The target is a putative tail fiber assembly protein from Enterobacterales, or possibly one domain of it, and the binder is a 115-residue nanobody.

Target sequence: MVRSQKCELMKTPFTSAQWQQQAGYEKQHLMGVAKEHIASLQYAVDLKMATDEEQAALAEWKKYCVLLNRVDCSAAPDIQWPELPS

Starting nanobody: QVQLVESGGALVQPGGSLRLSCAASGFTSKILSTRWYRQAPGKEREWVAGMGYFLNLISYEDSVKGRFTISRDDARNTVYLQMNSLKPEDTAVYYCNVLSDGNYWGQGTQVTVSS

In silico complex, binder last:
């Protein structure tokens, strides 16, 4: 059985670890955006001021957070980020 | 409204060069990364090149290393893909992908390398 050889790349500035760190930052940023949308919509629901559209948007943003949390940063730089709720 | 417009795709002979552009407009949040993808007929979309802005990273898929160069012009809010030494295997629709407050895609631009 032949194992994959690890290729030592002289003068290569960017590693898998660096791309995973970049992706971690991106994921954290997108989670923050989503949490702010959820918090705003949750206030409207809690105060019984939410429109039907706002209630639907809350559900979509919560779903987006679930999908986003499941993103595997080890696939960086080729990551399939979920689409924003509309 | 956020908009990504790719341009520069054309028909070119093997060994030729093209420069693709991806003009971004309507972004109110910072751009975190940009990527170029391509999709040939009957094949899955594949990642070609990427630029990560947090750590200033650049990487390329193995088959395009040394031939393609990703770059950006922040004043024009535009990302480029310089493609040299083009081969028939590079024939595809090329897509720009931008990550900012969300994940955004352009409509694509057709590159055809024909001999």
């Amino acid at each position: 059985m032949v194992r994959s050889q690890k290729c030592e790349l002289m003068k290569t500035p960017f590693t898998s670890a660096q791309w995973q760190q970049q992706a971690g930052y991106e994921k954290q940023h997108l989670m923050g955006v989503a949490k702010e949308h959820i918090a705003s919509l949750q206030y409207a629901v809690d105060l019984k001021m939410a429109t039907d559209e706002e209630q639907a948007a809350l559900a979509e943003w919560k779903k987006y957070c679930v999908l986003l949390n499941r993103v595997d940063c080890s696939a960086a730089p080729d990551i399939q980020w979920p689409e924003l709720p509309s | 409204q956020v908009q990504l417009v790719e341009s520069g795709g054309a028909l070119v002979q093997p060994g030729g060069s093209l420069r693709l552009s991806c003009a971004a407009s309507g972004f109110t949040s910072k751009i975190l990364s940009t990527r170029w993808y391509r999709q040939a007929p009957g094949k899955e979309r594949e990642w070609v090149a990427g630029m990560g802005y947090f750590l200033n990273l650049i990487s390329y898929e193995d088959s395009v290393k040394g031939r393609f160069t990703i770059s950006r012009d922040d004043a024009r809010n535009t990302v480029y893909l310089q493609m040299n030494s083009l081969k028939p295997e590079d024939t595809a629709v090329y897509y720009c992908n931008v990550l900012s407050d969300g994940n955004y895609w352009g409509q694509g631009t057709q590159v055809t390398v024909s001999s």

The site combines a helical surface, including target W19, Q22, Y25, E26 and L30, with a loop bearing target P77, D78 and W81. Numbering runs sequentially along each chain rather than following an antibody scheme, and every edit is to the binder. All structures and binding effects here are computed, not observed.

What happens with K30→S/G52→D, where K30 in CDR1 grazes target H29 and G52 in CDR2 grazes target W19 and Q22? The modelled interface deteriorates sharply, and no reliable pose emerges. Aspartate may bring bulk and charge where there is little room, though either edit could be responsible.

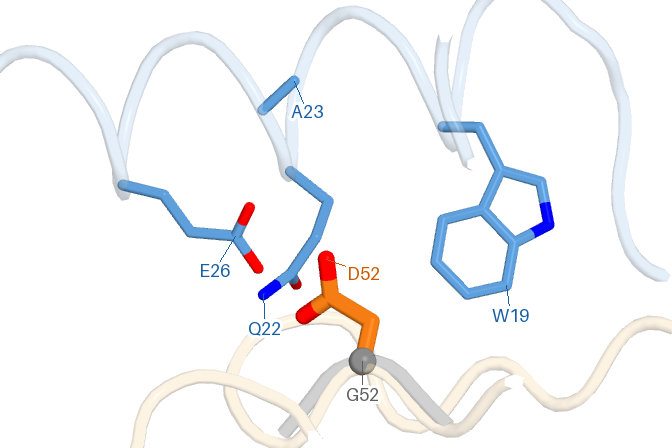
G52→D laid onto the earlier pose near target W19, Q22 and E26, with the old side chain gray, the new one orange and target residues blue. Only one of the repeated predictions is pictured each time, with dashes for its possible hydrogen bonds; some don't hold up in repeat predictions, and the text doesn't count them.

How does M51→V/G52→W fare, given that both CDR2 residues lie lightly against target W19? The modelled interface deteriorates badly, again without a trustworthy pose. Both pairs remove G52, hinting that this spot needs glycine's small size or backbone freedom.

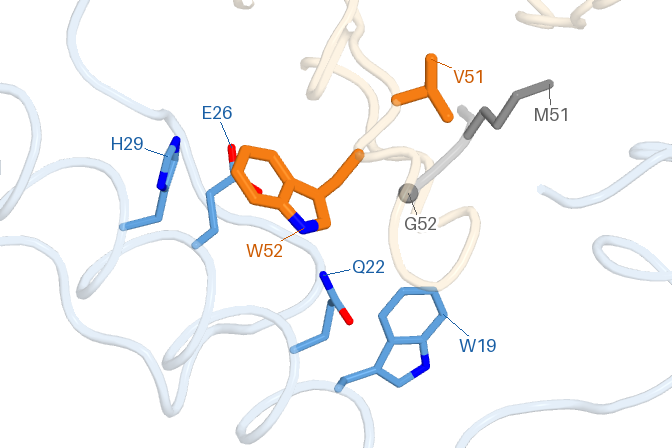
M51→V/G52→W with target W19, Q22, E26 and H29.

In CDR2, F54 packs against target Y25 and hydrogen-bonds through its backbone to target Q22, so what does F54→Y do? The modelled interface holds steady, and the edit is not kept. Tyrosine preserves those contacts and also touches target Q22 and E26, apparently doing much the same job with a similar ring.

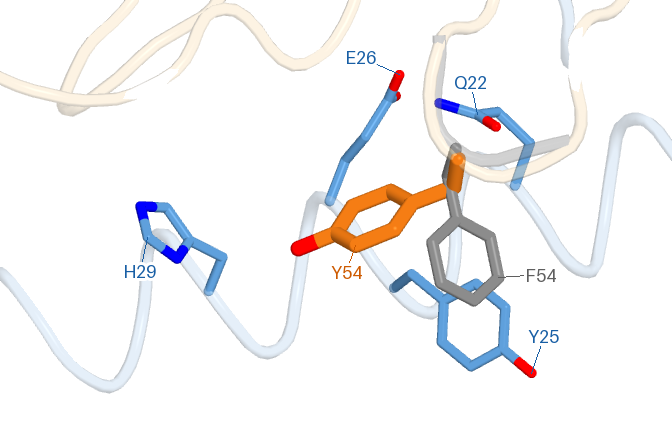
F54→Y with target Q22, Y25, E26 and H29.

What comes of L99→V, shortening a CDR3 residue that rests on target E26, L30 and W81? The modelled interface improves, making this the running best. Valine keeps target E26 and L30 but releases W81, while binder L32 gains target Y25. A shorter side chain may let the surfaces settle together more comfortably.

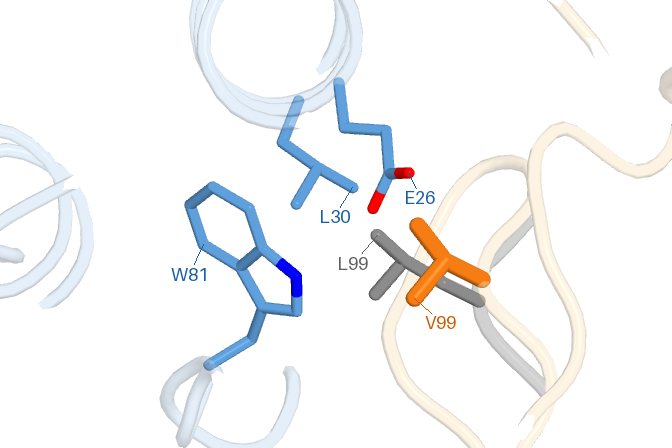
L99→V with target E26, L30 and W81.

Does S29→H matter, at a CDR1 position with no lasting target contact? The modelled interface is essentially unchanged, so serine stays. The histidine only brushes target H29, and new contacts from binder R45 and D101 bring no evident benefit.

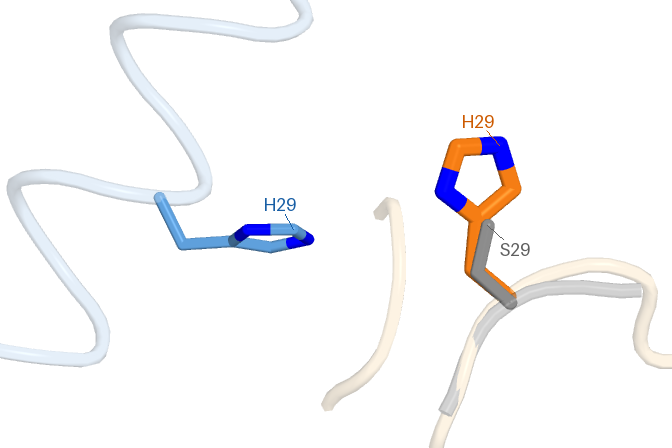
Binder S29→H with the target's H29.

S33 in CDR1 hydrogen-bonds to target E26, so how does S33→R turn out? The modelled interface deteriorates severely, leaving no dependable pose. Arginine could in principle pair with glutamate, but it is probably too long for a space that serine fits.

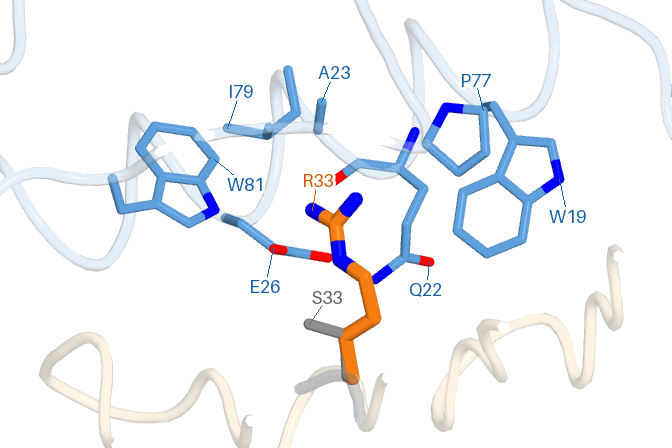
S33→R laid onto the earlier pose among target W19, Q22, E26 and W81.

What about F54→Y/N103→S, with F54 now on target Q22 and Y25, and N103 in CDR3 touching target W81 and hydrogen-bonding to its backbone? The modelled interface improves, and both edits enter the running best. Y54 retains its contacts, S103 touches target W81 without the hydrogen bond, and binder W105 gains target Q80. F54→Y was neutral earlier, which points toward serine or the combination, but serine is never tested alone.

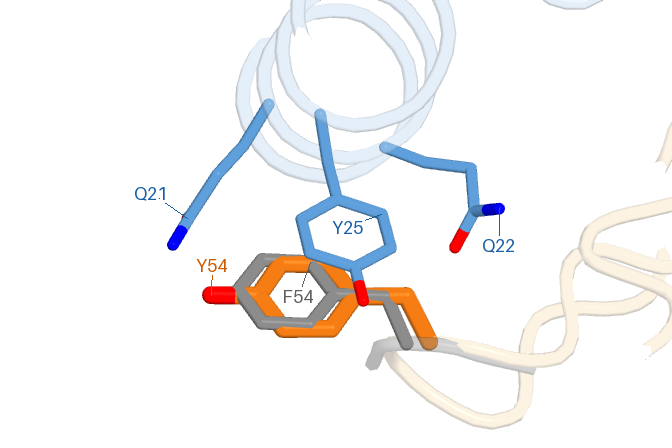
F54→Y with target Q21, Q22 and Y25.

L57 in CDR2 lies across target F14, Q18, W19 and Q22; what follows from L57→S? The modelled interface deteriorates greatly, and the pose becomes uncertain. A small polar serine presumably cannot replace leucine's snug hydrophobic cover over this patch.

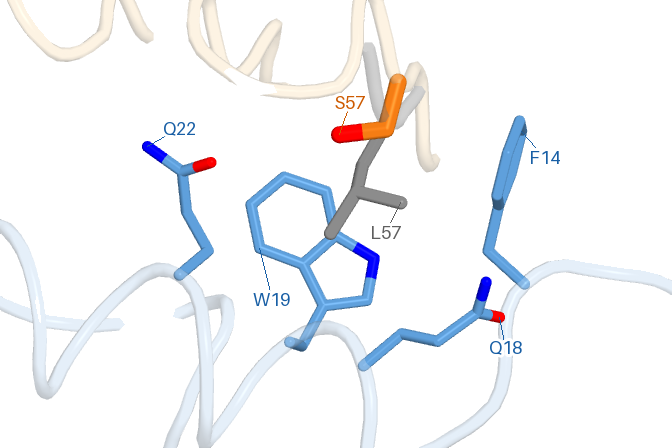
L57→S laid onto the earlier pose beside target F14, Q18, W19 and Q22.

Where does G50→N/S100→T lead, when G50 in CDR2 just reaches target W19 and S100 in CDR3 skims target H29 and L30? The modelled interface deteriorates. N50 touches target W19 and hydrogen-bonds to the backbone of target P77, while T100 stays marginal. Binder R35 shifts its bond from target P77 to I79, and binder S59 loses its bond to target W19. Asparagine may be displacing its neighbours, although its effect is not isolated.

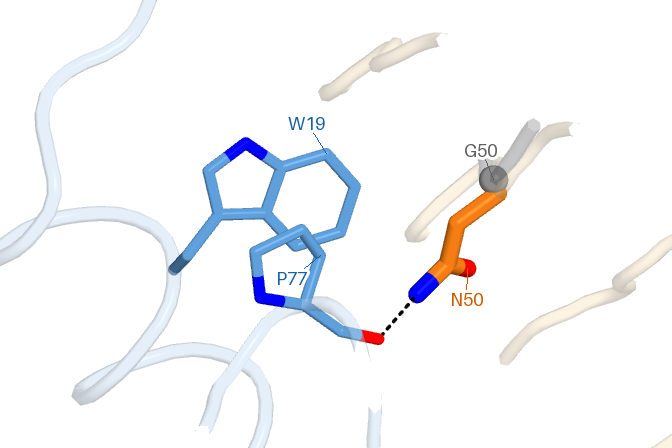
G50→N with target W19 and P77.

What results from L55→R/S103→P, where L55 in CDR2 contacts target Q18 and Q21 and bonds through its backbone to Q22, and S103 touches target W81? The modelled interface deteriorates steeply. P103 spreads over target L30, W81 and L84, but R55 makes no stable contact, and binder Y54 and Y37 lose their hydrogen bonds to target Q22 and D78. A loosened CDR2 is a plausible cause, though proline's rigidity could also contribute.

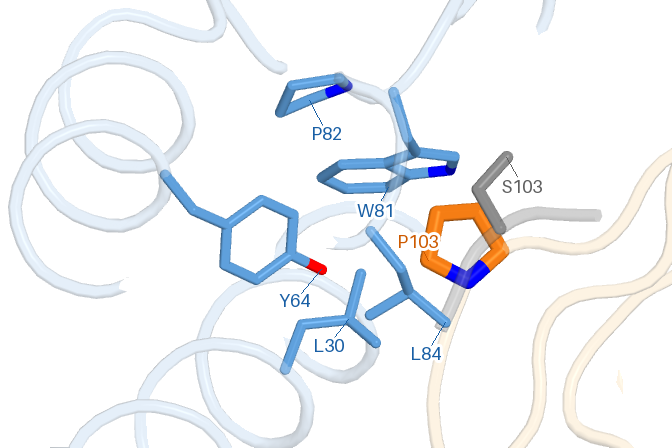
S103→P with target L30, Y64, W81 and L84.

How do things go with G52→L/L57→F, enlarging two residues that meet target W19 and Q22, the first only faintly? The modelled interface deteriorates drastically, with no credible pose. Crowding is the likely reason, as in the other pairs that replace G52, but the phenylalanine cannot be judged separately.

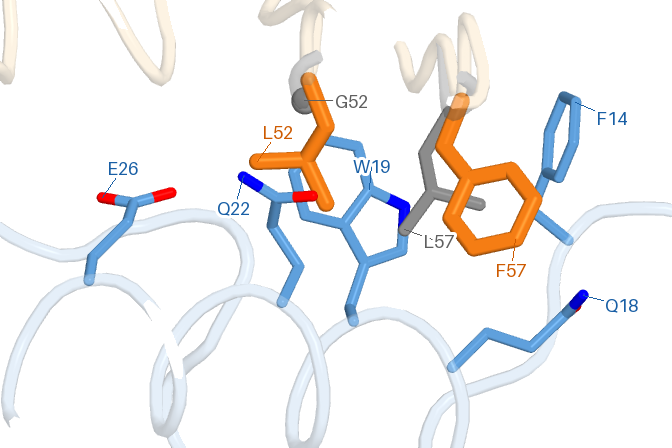
G52→L/L57→F laid onto the earlier pose near target F14, W19, Q22 and E26.

R35 in CDR1 forms a salt bridge with target E26 and a hydrogen bond to the backbone of target P77, while L55 sits by target Q18, Q21 and Q22. What does R35→Y/L55→I bring? The modelled interface deteriorates. I55 reproduces leucine's contacts, whereas Y35 trades the polar bonds for packing on target W19 and P77, and binder Y37 loses target I79 and Q80. Tyrosine may fit poorly here, but the paired edit leaves that open.

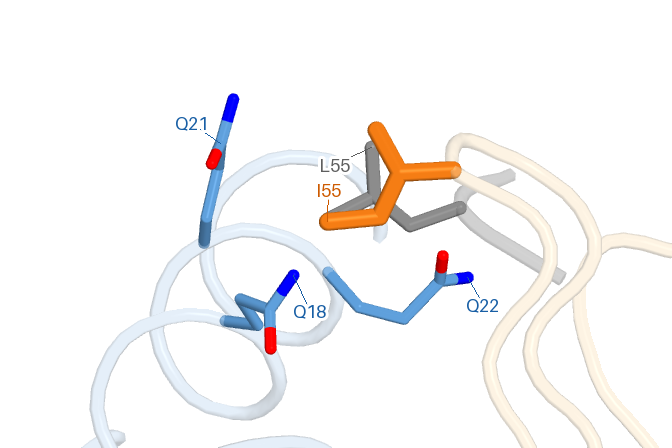
L55→I with target Q18, Q21 and Q22.

What is the effect of N56→D, at a CDR2 residue that scarcely meets target F14? The modelled interface stays about level, and the edit is set aside. Aspartate is equally peripheral, so its charge probably has little to act on.

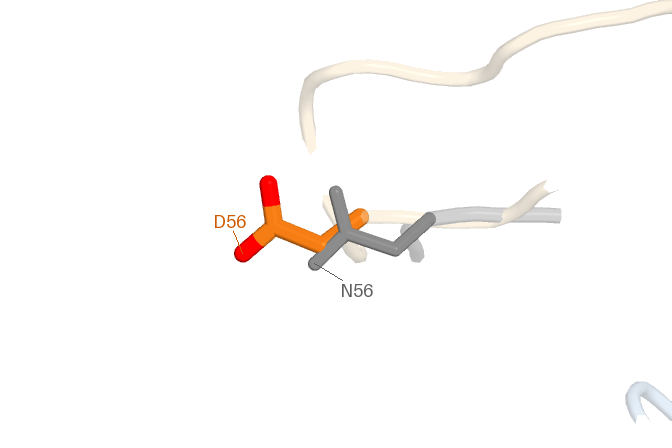
N56→D, with no target residue near enough to be drawn.

With V99 now against target L30 and W81, what does V99→L do in this changed setting? The modelled interface deteriorates markedly. Leucine adds target E26, but binder L57 loses target F14 and binder W105 loses target Q80. This agrees with the earlier step at this position, suggesting that extra length disturbs the fit elsewhere.

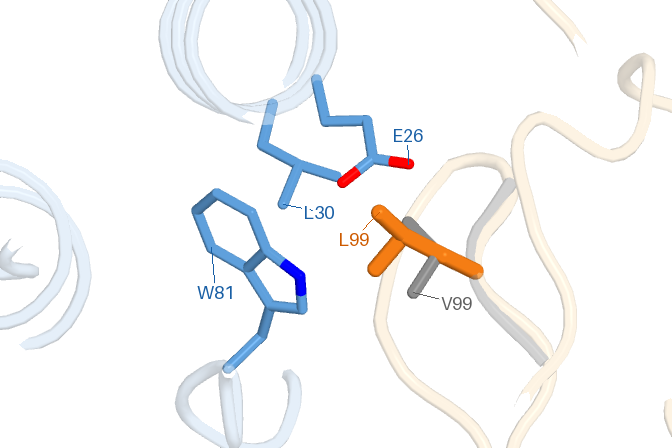
V99→L with target E26, L30 and W81.

And what of R35→H, replacing the arginine bonded to target E26 and P77? The modelled interface improves, and this becomes the running best. Histidine gives up both bonds and rests on target W19, while binder Y37 gains packing on target D78 and binder V99 trades target L30 for E26. A compact ring may suit this space well enough to outweigh the salt bridge.

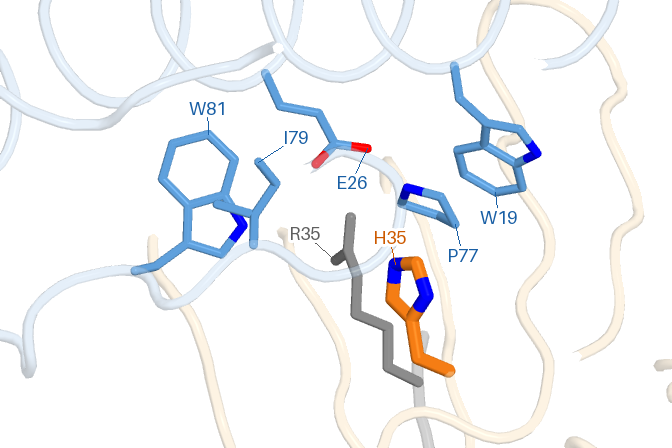
R35→H with target W19, E26, P77, I79 and W81.

How does H35→W compare, putting a larger ring where histidine meets target W19? The modelled interface deteriorates heavily. Tryptophan reaches target P77 as well, but the packing of binder Y37 on target D78 and of binder V99 on target E26 disappears. Together with the tyrosine variant, this suggests a limit on ring size.

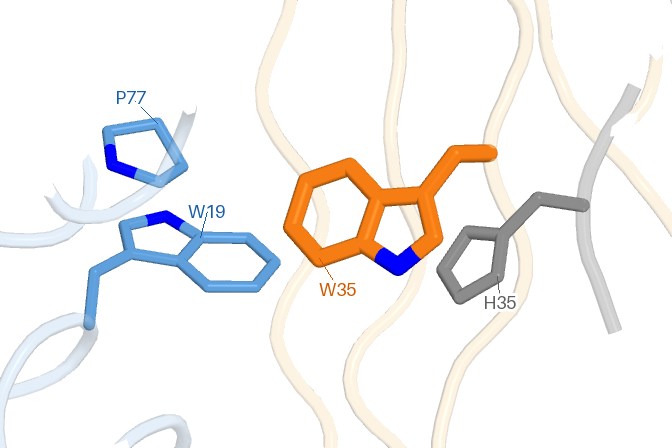
H35→W with target W19 and P77.

Y53 in CDR2 makes only glancing contact with target Q22, so what happens with Y53→R? The modelled interface deteriorates substantially. Arginine forms a salt bridge with target E26 and a backbone hydrogen bond to target Q22, but the nanobody sits in a different pose. The new bonds may come at the expense of the wider fit.

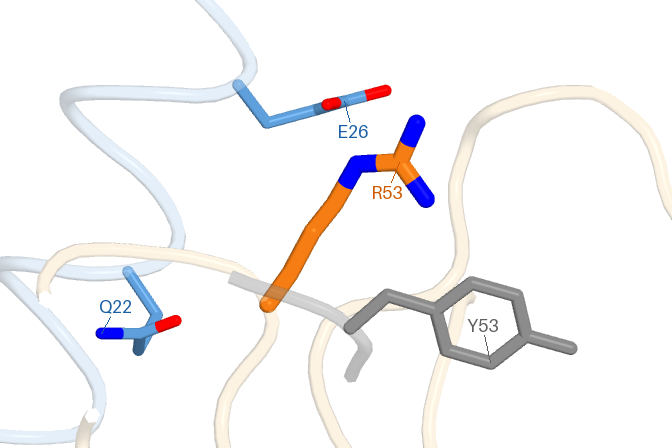
Y53→R with target Q22 and E26.

The best design overall carries R35→H/F54→Y/L99→V/N103→S. Its modelled interface is greatly improved over the start and is predicted with confidence.

Final nanobody: QVQLVESGGALVQPGGSLRLSCAASGFTSKILSTHWYRQAPGKEREWVAGMGYYLNLISYEDSVKGRFTISRDDARNTVYLQMNSLKPEDTAVYYCNVVSDGSYWGQGTQVTVSS

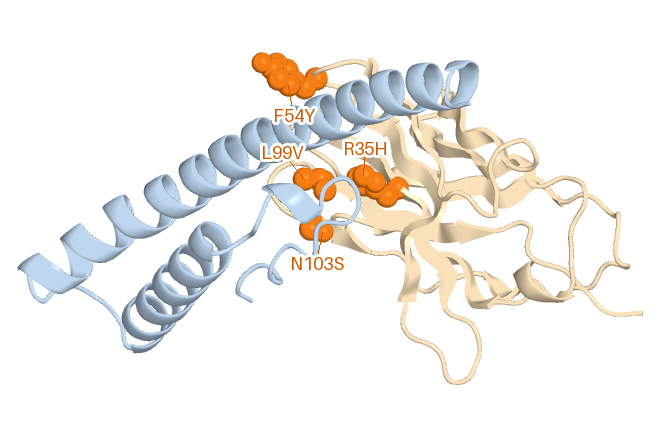
The whole final complex, with the target pale blue, the binder pale orange and side chains that differ from the start as orange spheres.

For this target, the predictions favor a close fit over added bulk or charge. CDR2 carries much of the interface, with an aromatic at 54 on target Y25, leucines at 55 and 57 along target Q18 to Q22, and backbone hydrogen bonds from binder L32, Y54 and L55 to target Q22. Small polar S33 and S59 bond to target E26 and W19 respectively, while framework Y37 and W47 hold the target loop around P77 and D78. The preferred side chains are compact histidine at 35, valine at 99 and, less certainly, serine at 103.

The predictions weigh against arginine at 33 or 53, serine at 57, leucine at 99 and large rings at 35. On the evidence of paired edits only, they also favor keeping glycine at 50 and 52 and avoiding arginine at 55. A new contact, even a salt bridge to target E26, is not in itself a sign of stronger predicted binding.